Engineer: The target is tubulin-specific chaperone A from Cryptosporidium.

Target sequence: MTDVNILRQLKIMTAVLNRTMKDLEYYKKEGCEFNTKIELMKNQGRDIHDIQQQEKCLHETLQVYHEVLKRLHSSYFDLKTFLTEYFDEKLAEIDMCNLPKPDDELSTLLRNAYMELNNAELKYNILSQCKENISISTENMQCDNDV

Starting minibinder sequence: GYEIAAEIFRLLIERASDSKLAPYRPFLEERQMRFEAKEASGTLTRREIRRVADYLYDIFAEMEAEEEEEDEEQEEEVEEIRRLLRRLRRQ

Computed backbone of the complex, before any changes:
Amino acid sequence: MTDVNILRQLKIMTAVLNRTMKDLEYYKKEGCEFNTKIELMKNQGRDIHDIQQQEKCLHETLQVYHEVLKRLHSSYFDLKTFLTEYFDEKLAEIDMCNLPKPDDELSTLLRNAYMELNNAELKYNILSQCKENISISTENMQCDNDV
Amino acid sequence: GYEIAAEIFRLLIERASDSKLAPYRPFLEERQMRFEAKEASGTLTRREIRRVADYLYDIFAEMEAEEEEEDEEQEEEVEEIRRLLRRLRRQ
């Protein structure tokens, strides 16, 4: 009766967390591209007003990144709380290093949820960022050149 | 490419207004707003349009996975979005 609604909610909360991380990667890449362009323009001696226009674009991108990162924190803790509330016994049995093979829909959904939570923790340092103000600056943005 | 991408954003946001897909609406609206701002300022590049095309393809696939087809009219709308995506990627 309620099991279908619980599974549906688990699935959508997992998908939302995943999408939030994908959008963060997009905005991070965009910010890195602006930062690279600005450094090139400075090295070329380009007009200061053109450089300032690009710096404005970078700051706007950083602002969006910060807002999406707040949504990531909300999505992460919402999913984590949901898992604890409805699946606490199963969570105690799950080892992220030795995930069992999924053999039904619930096991698959739990594995996927745990993988997304782990990705968020590792990639965005979620637990540390809950205690820190997220700065709108280039030194807080990791540039990834291997993609 | 701009006009096709703008139409796909509109269609997907309309679909996200239906209850089960509502969690996708903020992502679409945020990305649409930035896309429109780049067009209005004249800074929208062909590279950016390709990235938007990839984005729209991915999020559409995610939305399809979350919702079962309910009737023939919804199926026709989904197929229209697929046609628009194919046209956008060809540009």
């Amino acid at each position: 009766m309620t099991d279908v609604n619980i599974l549906r909610q688990l699935k959508i909360m997992t998908a939302v967390l995943n999408r939030t991380m994908k959008d963060l990667e997009y905005y991070k890449k965009e910010g890195c591209e602006f930062n690279t362009k600005i450094e090139l323009m400075k090295n070329q001696g380009r007009d200061i007003h053109d450089i300032q226009q690009q710096e404005k674009c970078l700051h706007e991108t950083l602002q969006v990144y910060h807002e999406v990162l707040k949504r990531l924190h909300s999505s992460y803790f919402d999913l984590k709380t949901f898992l604890t509330e409805y699946f606490d016994e199963k969570l105690a049995e799950i080892d992220m290093c030795n995930l069992p093979k999924p053999d039904d829909e619930l096991s698959t959904l739990l594995r996927n949820a745990y993988m997304e939570l782990n990705n968020a923790e590792l990639k965005y340092n979620i637990l540390s960022q809950c205690k820190e103000n997220i700065s709108i600056s280039t030194e807080n943005m990791q540039c990834d050149n291997d993609v | 490419g701009y006009e096709i991408a703008a139409e796909i954003f509109r269609l997907l946001i309309e679909r996200a207004s239906d209850s089960k897909l509502a969690p996708y609406r903020p992502f679409l609206e945020e990305r649409q707003m930035r896309f429109e701002a780049k067009e209005a300022s004249g800074t929208l590049t062909r590279r950016e349009i390709r990235r938007v095309a990839d984005y729209l393809y991915d999020i559409f696939a995610e939305m399809e996975a979350e919702e079962e087809e309910e009737d023939e009219e919804q199926e026709e709308e989904v197929e229209e979005i697929r046609r628009l995506l194919r046209r956008l990627r060809r540009q």

Analyst: Every structure and outcome here comes from prediction, with nothing measured.

Engineer: Is there any binding benefit from substituting R31L, R34Q and E66T in the binder?

Analyst: None. They're a large predicted liability, leaving no reliable placement on the target. Binder Arg31 originally rests against target Tyr26 and Tyr27, Arg34 bonds to target Glu30 and Thr61, and Glu66 meets target Lys11 and Ile12. Losing the arginines' reach and charge may hurt, but the effects can't be separated. The starting design remains our template.

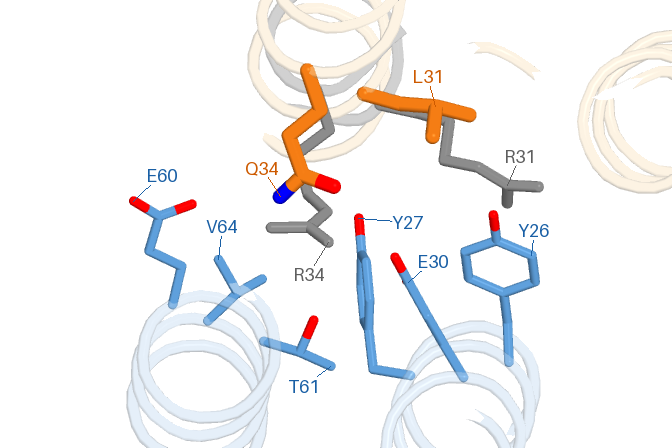
R34Q and R31L on the earlier pose near target Tyr26, Tyr27, Glu30 and Thr61, with old side chains gray, new ones orange and target residues blue. Here and below, any dashes link polar atoms that lie close in one sampled model; only those that persist from model to model count as bonds in the text.

Engineer: Do P23R, R34K and E48K make this a better binder?

Analyst: No, a far worse one by prediction, again without a credible pose. In the template, Pro23 touches target Ile12 and Glu48 hydrogen-bonds to target Tyr26. Lysine keeps Arg34's charge but lacks its broad hydrogen-bonding head, which is one possible cause among several.

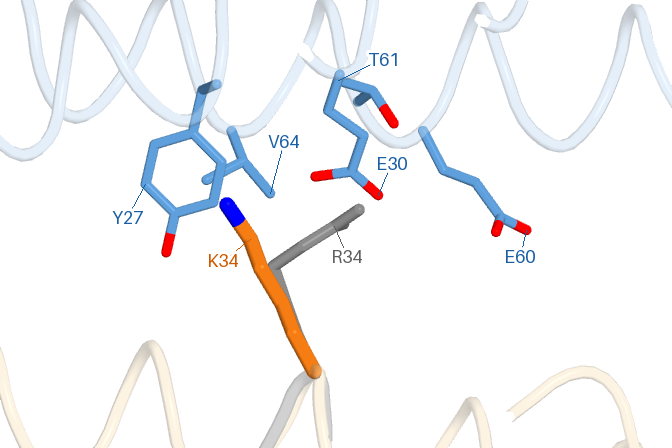
R34K on the earlier pose, near target Tyr27, Glu30, Glu60 and Thr61.

Engineer: How would you describe the impact of E30D on binding?

Analyst: Positive, most likely, so it enters the template. The binder's Glu30, in helix 2, forms a salt bridge with target Arg71 but sits near the target's acidic Asp23 and Glu67. The shorter aspartate keeps that bridge and a contact with target Val64 while drawing away from both acids and Tyr27, which plausibly eases repulsion. Binder Arg34 also gains a bridge to target Glu60.

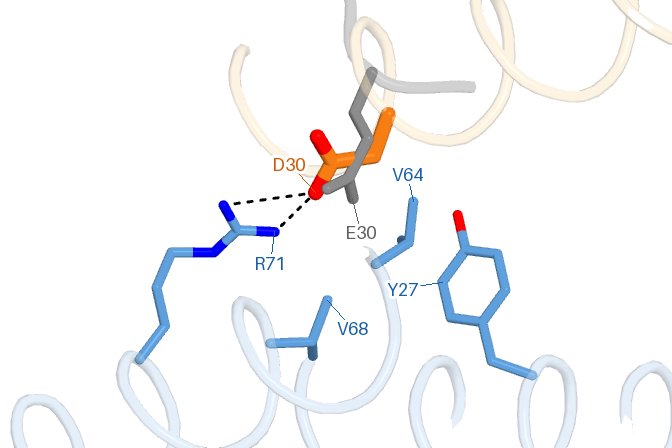
E30D with target Tyr27, Val64, Val68 and Arg71.

Engineer: Any binding benefit from E62T?

Analyst: None. It's a major liability in the prediction. Glu62, in binder helix 3, bridges to target Arg19 and Lys22, whereas threonine only hydrogen-bonds to Arg19. Binder Asp58 takes over the bridges, apparently without making up the loss, and binder Tyr55 loses its bond to target Asp23. This basic patch seems to want a long acidic side chain.

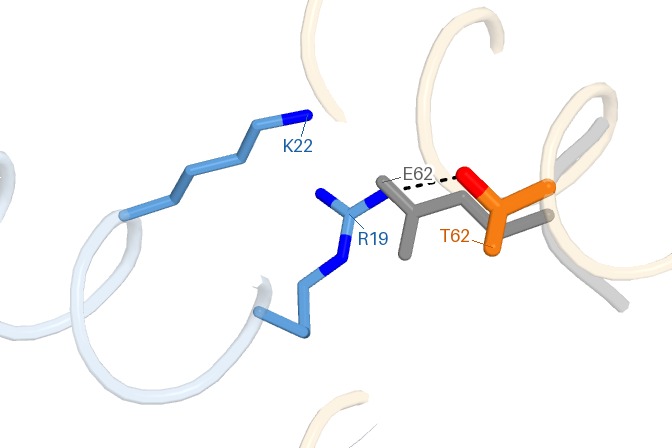
E62T with target Arg19 and Lys22.

Engineer: Do K38L, R51I and E66Y improve the binder?

Analyst: No, predicted binding is about the same, so the template stays. Binder positions 38 and 51 give up salt bridges to target Glu30 and Glu33, while Tyr66 lies against target Lys11 and Ala15 and makes a backbone hydrogen bond with Arg8. Either those bridges are dispensable or the tyrosine offsets their loss.

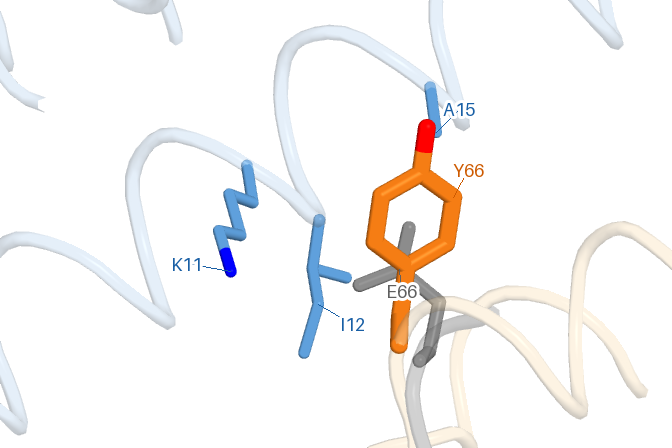
E66Y with target Lys11, Ile12 and Ala15.

Engineer: How would you describe the impact of F27W, R31N and Y55R?

Analyst: Strongly negative, most likely, with no dependable pose. Binder Phe27 nestles against target Val16, Arg19 and Thr20, where tryptophan may be too bulky. The step also replaces the binder's Arg31, beside the target tyrosines, and Tyr55, the partner of target Asp23, so the blame is uncertain.

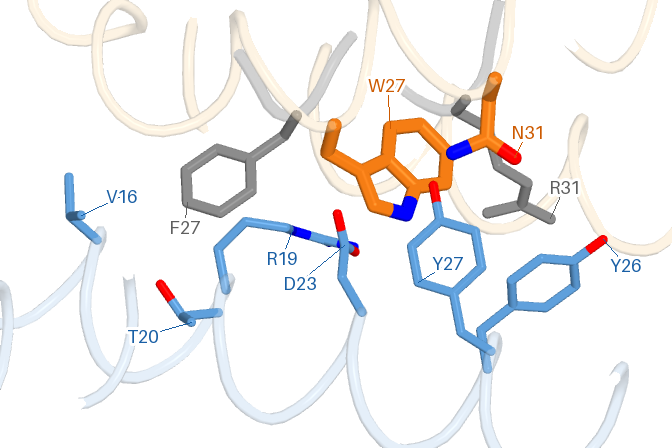
F27W and R31N on the earlier pose, near target Val16, Arg19, Thr20, Tyr26 and Tyr27.

Engineer: Any binding benefit from R31F, S41D and Y55H?

Analyst: No benefit and no harm are predicted, and we keep the template. Phe31 retains arginine's contact with target Tyr26 and the backbone hydrogen bond with Tyr27. His55 preserves the bond to target Asp23 and adds one to Arg19. Asp41 meets target Gln53 and Cys57 but approaches the like-charged Glu60. The replacements seem to cover the old roles.

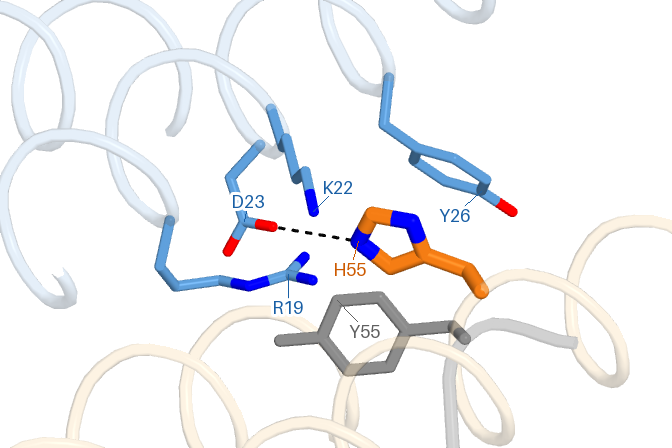
Y55H with target Arg19, Lys22, Asp23 and Tyr26.

Engineer: Do M33T, E48D and E66R make a better binder?

Analyst: No, a much worse one in the model, with no trustworthy placement. Binder Met33 only grazes target Val64, though threonine suits a helix less well. Asp48 may fall short of target Tyr26, and Arg66 would bring positive charge toward target Lys11. Any of these could contribute.

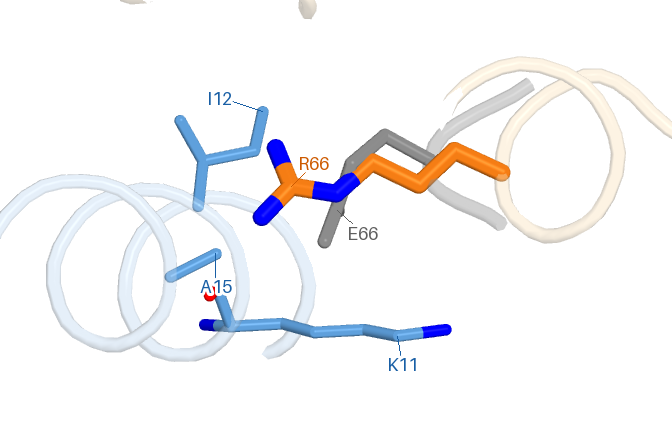
E66R on the earlier pose, near target Lys11, Ile12 and Ala15.

Engineer: What is the impact of R31P?

Analyst: Sharply negative, most likely. Arg31's contact with target Tyr26 and the backbone hydrogen bond with Tyr27 vanish, and proline merely brushes Tyr27. Lacking a backbone NH, it probably also distorts helix 2, which carries much of the binder's interface.

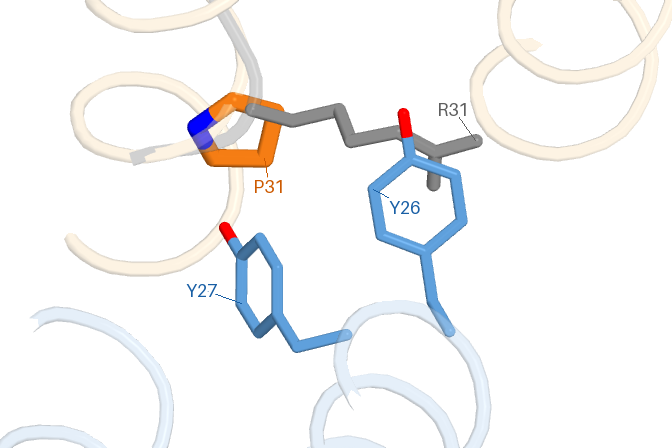
R31P with target Tyr26 and Tyr27.

Engineer: Any binding benefit from R31K, Y55G and I59L?

Analyst: None. Together they're a severe predicted liability. Lys31 leaves the target tyrosines to bridge with target Asp23, close to the like-charged Arg19. Gly55 loses the Asp23 hydrogen bond and may loosen helix 3, while Leu59 keeps isoleucine's contact with target Arg19. Binder contacts with target Arg8, Ile12 and Val64 also drop away, suggesting a wider disturbance.

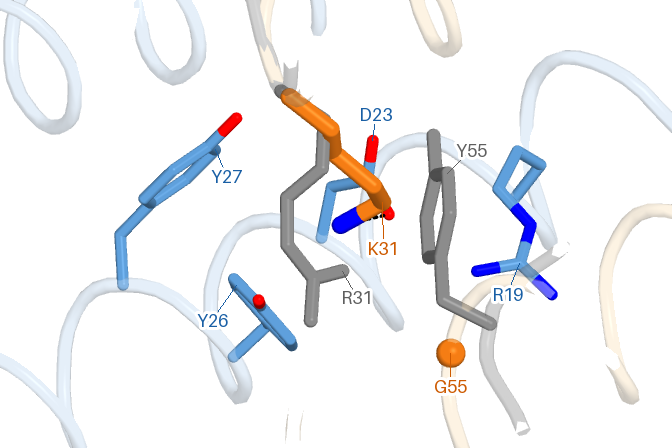
R31K and Y55G with target Arg19, Asp23, Tyr26 and Tyr27.

Engineer: Do F27Y, E62D and E66K make it a better binder?

Analyst: No, the prediction is far worse and settles on no convincing pose. Tyr27 adds a hydroxyl where the binder's phenylalanine meets target Val16, Asp62 has less reach toward target Arg19 and Lys22, and Lys66 could repel target Lys11. None is isolated here.

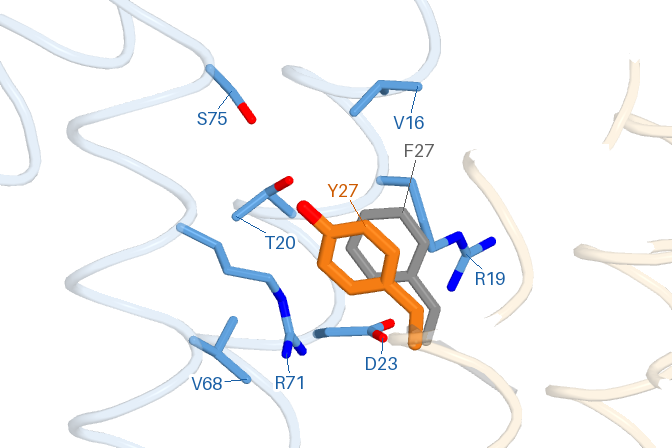
F27Y on the earlier pose, near target Val16, Arg19, Thr20 and Asp23.

Engineer: How would you describe the impact of F27Y, R51K and E62M?

Analyst: Very negative, most likely, and the binder docks differently. Its Tyr27 and Lys51 find no lasting partners, and Met62 lands on target Lys11 and Ile12. Changing both the phenylalanine and the glutamate around target Arg19 may remove what holds the original orientation.

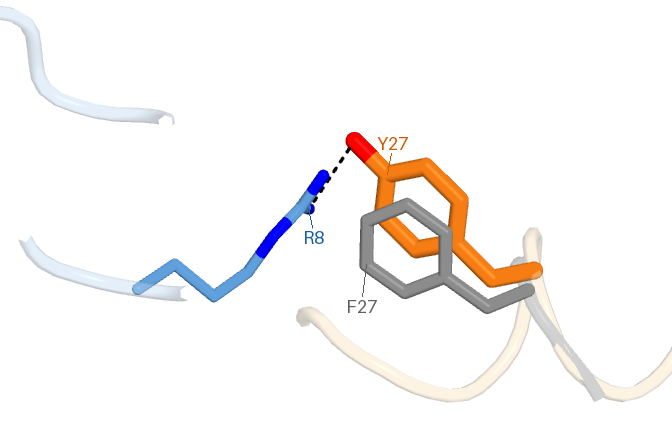
F27Y with target Arg8, the old binder laid onto the new pose.

Engineer: Any binding benefit from K20N, S41N and E66Q?

Analyst: Yes, a predicted benefit, and all three join the template. Asn20, in a binder loop, still touches target Arg8 but without lysine's like charge, which may help. Asn41 skims target Gln53 and Cys57. Gln66 keeps contact with target Ile12 but leaves Lys11, and binder Tyr24 now meets Ile12 too. These modest changes don't single out a cause.

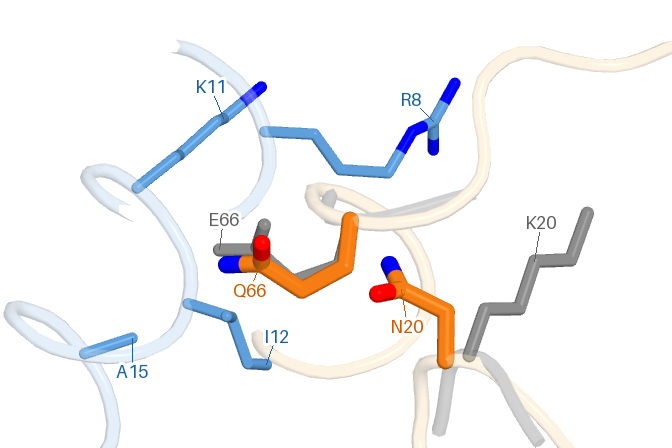
E66Q and K20N with target Arg8, Lys11, Ile12 and Ala15.

Engineer: Do Y55N, E62T and E68Q make a better binder?

Analyst: No, a far worse one computationally, with its placement unresolved. E62T, which removes the charge facing target Arg19 and Lys22, was already damaging alone and is the leading suspect. Asn55 may also miss target Asp23. Binder Glu68, in a loop, has no regular target partner to lose.

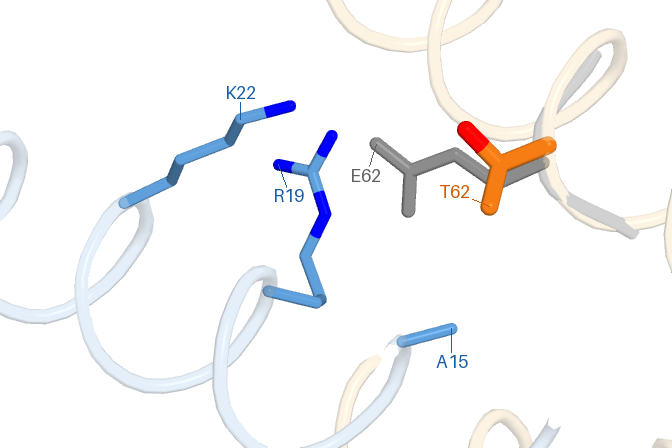
E62T on the earlier pose, near target Ala15, Arg19 and Lys22.

Engineer: What is the impact of R31K by itself?

Analyst: Negligible, most likely, so the template keeps arginine. Lysine likewise lies along target Tyr26 and Tyr27 and preserves the backbone hydrogen bond. That hints that Y55G or I59L drove the earlier loss alongside R31K, although the template has since changed.

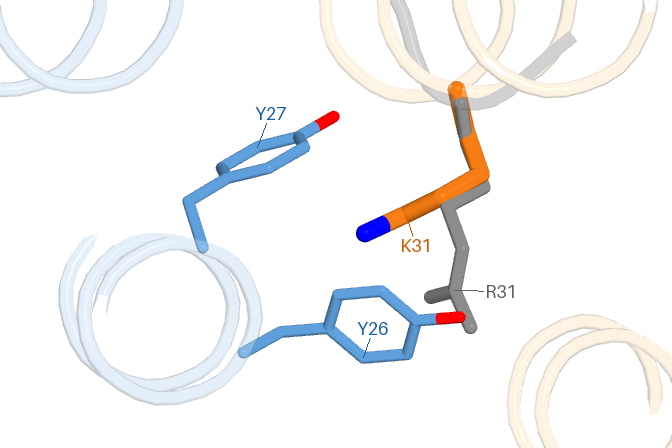
R31K with target Tyr26 and Tyr27.

Engineer: Any binding benefit from P23V, F27M and I59Q?

Analyst: None. They're a large predicted liability, and the pose shifts. Val23 moves from target Ile12 to Val16 and Arg19, the patch Phe27 occupied, while Met27 slides to target Asp23, Tyr26 and Tyr27. Binder Asp30 loses target Val64 and Arg71. Position 59 only grazes target Arg19 either way, so helix 2 slipping is the likelier explanation.

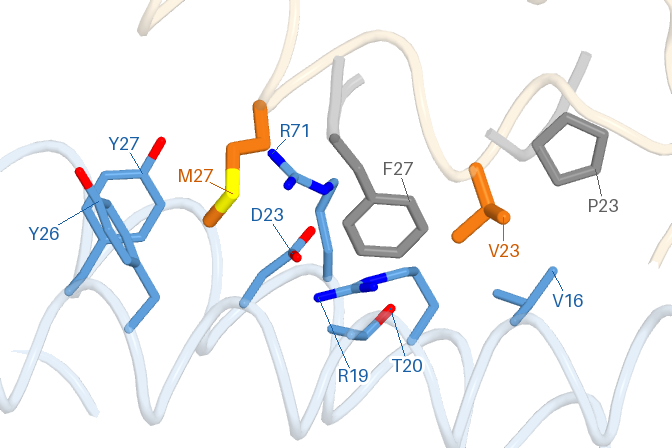
F27M and P23V with target Val16, Arg19, Asp23, Tyr26 and Tyr27.

Engineer: Do Y24N, R51T and D58N make a better binder?

Analyst: No, a worse one in the prediction, with a displaced pose. Asn24 trades target Ile12 for Arg19 and Thr20, and binder Phe27 leaves its patch for target Glu67. Thr51 loses the bridge to target Glu33, while position 58 stays marginal. The ring at 24 may help keep helix 2 aligned.

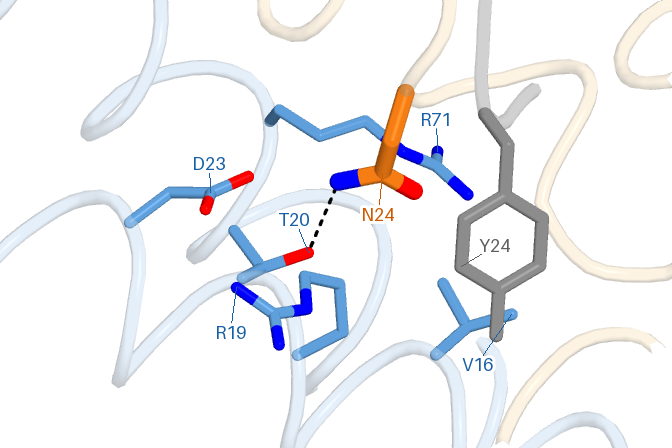
Y24N with target Val16, Arg19 and Thr20, the old binder laid onto the new pose.

Engineer: How would you describe the impact of Y24F?

Analyst: Negligible, most likely, and the template stands. Phe24 leaves target Ile12 and just brushes Ala15, while binder Pro26 gains contact with target Arg71 and binder Lys38 loses target Phe34. Neither the hydroxyl nor this contact with Ile12 appears essential.

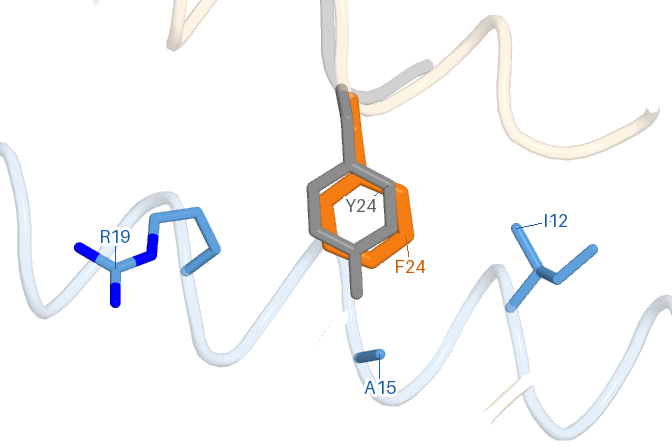
Y24F with target Ile12, Ala15 and Arg19.

Engineer: Which design comes out best overall?

Analyst: The one carrying K20N, E30D, S41N and E66Q. Its modelled interface is confident, and it is predicted to bind far better than the start.

Final sequence: GYEIAAEIFRLLIERASDSNLAPYRPFLEDRQMRFEAKEANGTLTRREIRRVADYLYDIFAEMEAQEEEEDEEQEEEVEEIRRLLRRLRRQ

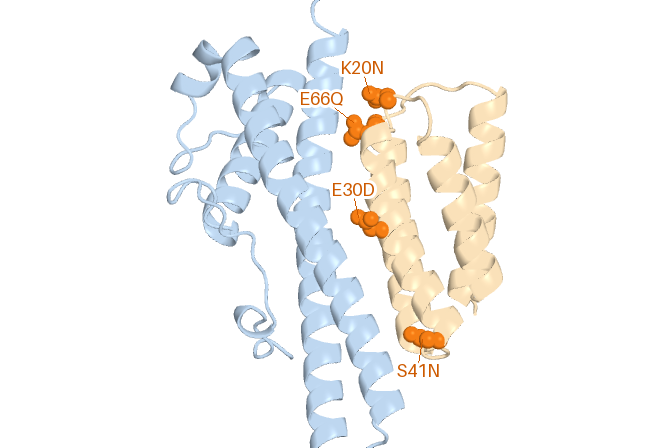
The final complex, with the target pale blue, the binder pale orange and side chains that differ from the start as orange spheres.

Engineer: What does this target want from a binder?

Analyst: The predictions favor charges matched to its helical surface around a snug aromatic contact. The clearest evidence supports glutamate at binder position 62, facing target Arg19 and Lys22, and aspartate at 30, reaching target Arg71, though target Glu67 is close by in the final model. Position 31 needs a side chain that can lie against target Tyr26, with arginine, lysine or phenylalanine all tolerated.

Combined substitutions more tentatively favor binder Phe27 against target Val16, Arg19 and Thr20, and Arg34 facing target Glu30, Glu60 and Thr61. They also suggest an aromatic ring at 24, tyrosine or histidine at 55 to hydrogen-bond with target Asp23, and neutral polar residues at 20 and 66. The predictions argue against proline at 31 or losing the acid at 62 and, less firmly, against replacing Phe27, placing glycine at 55, or pointing positive charge at target Arg8 and Lys11.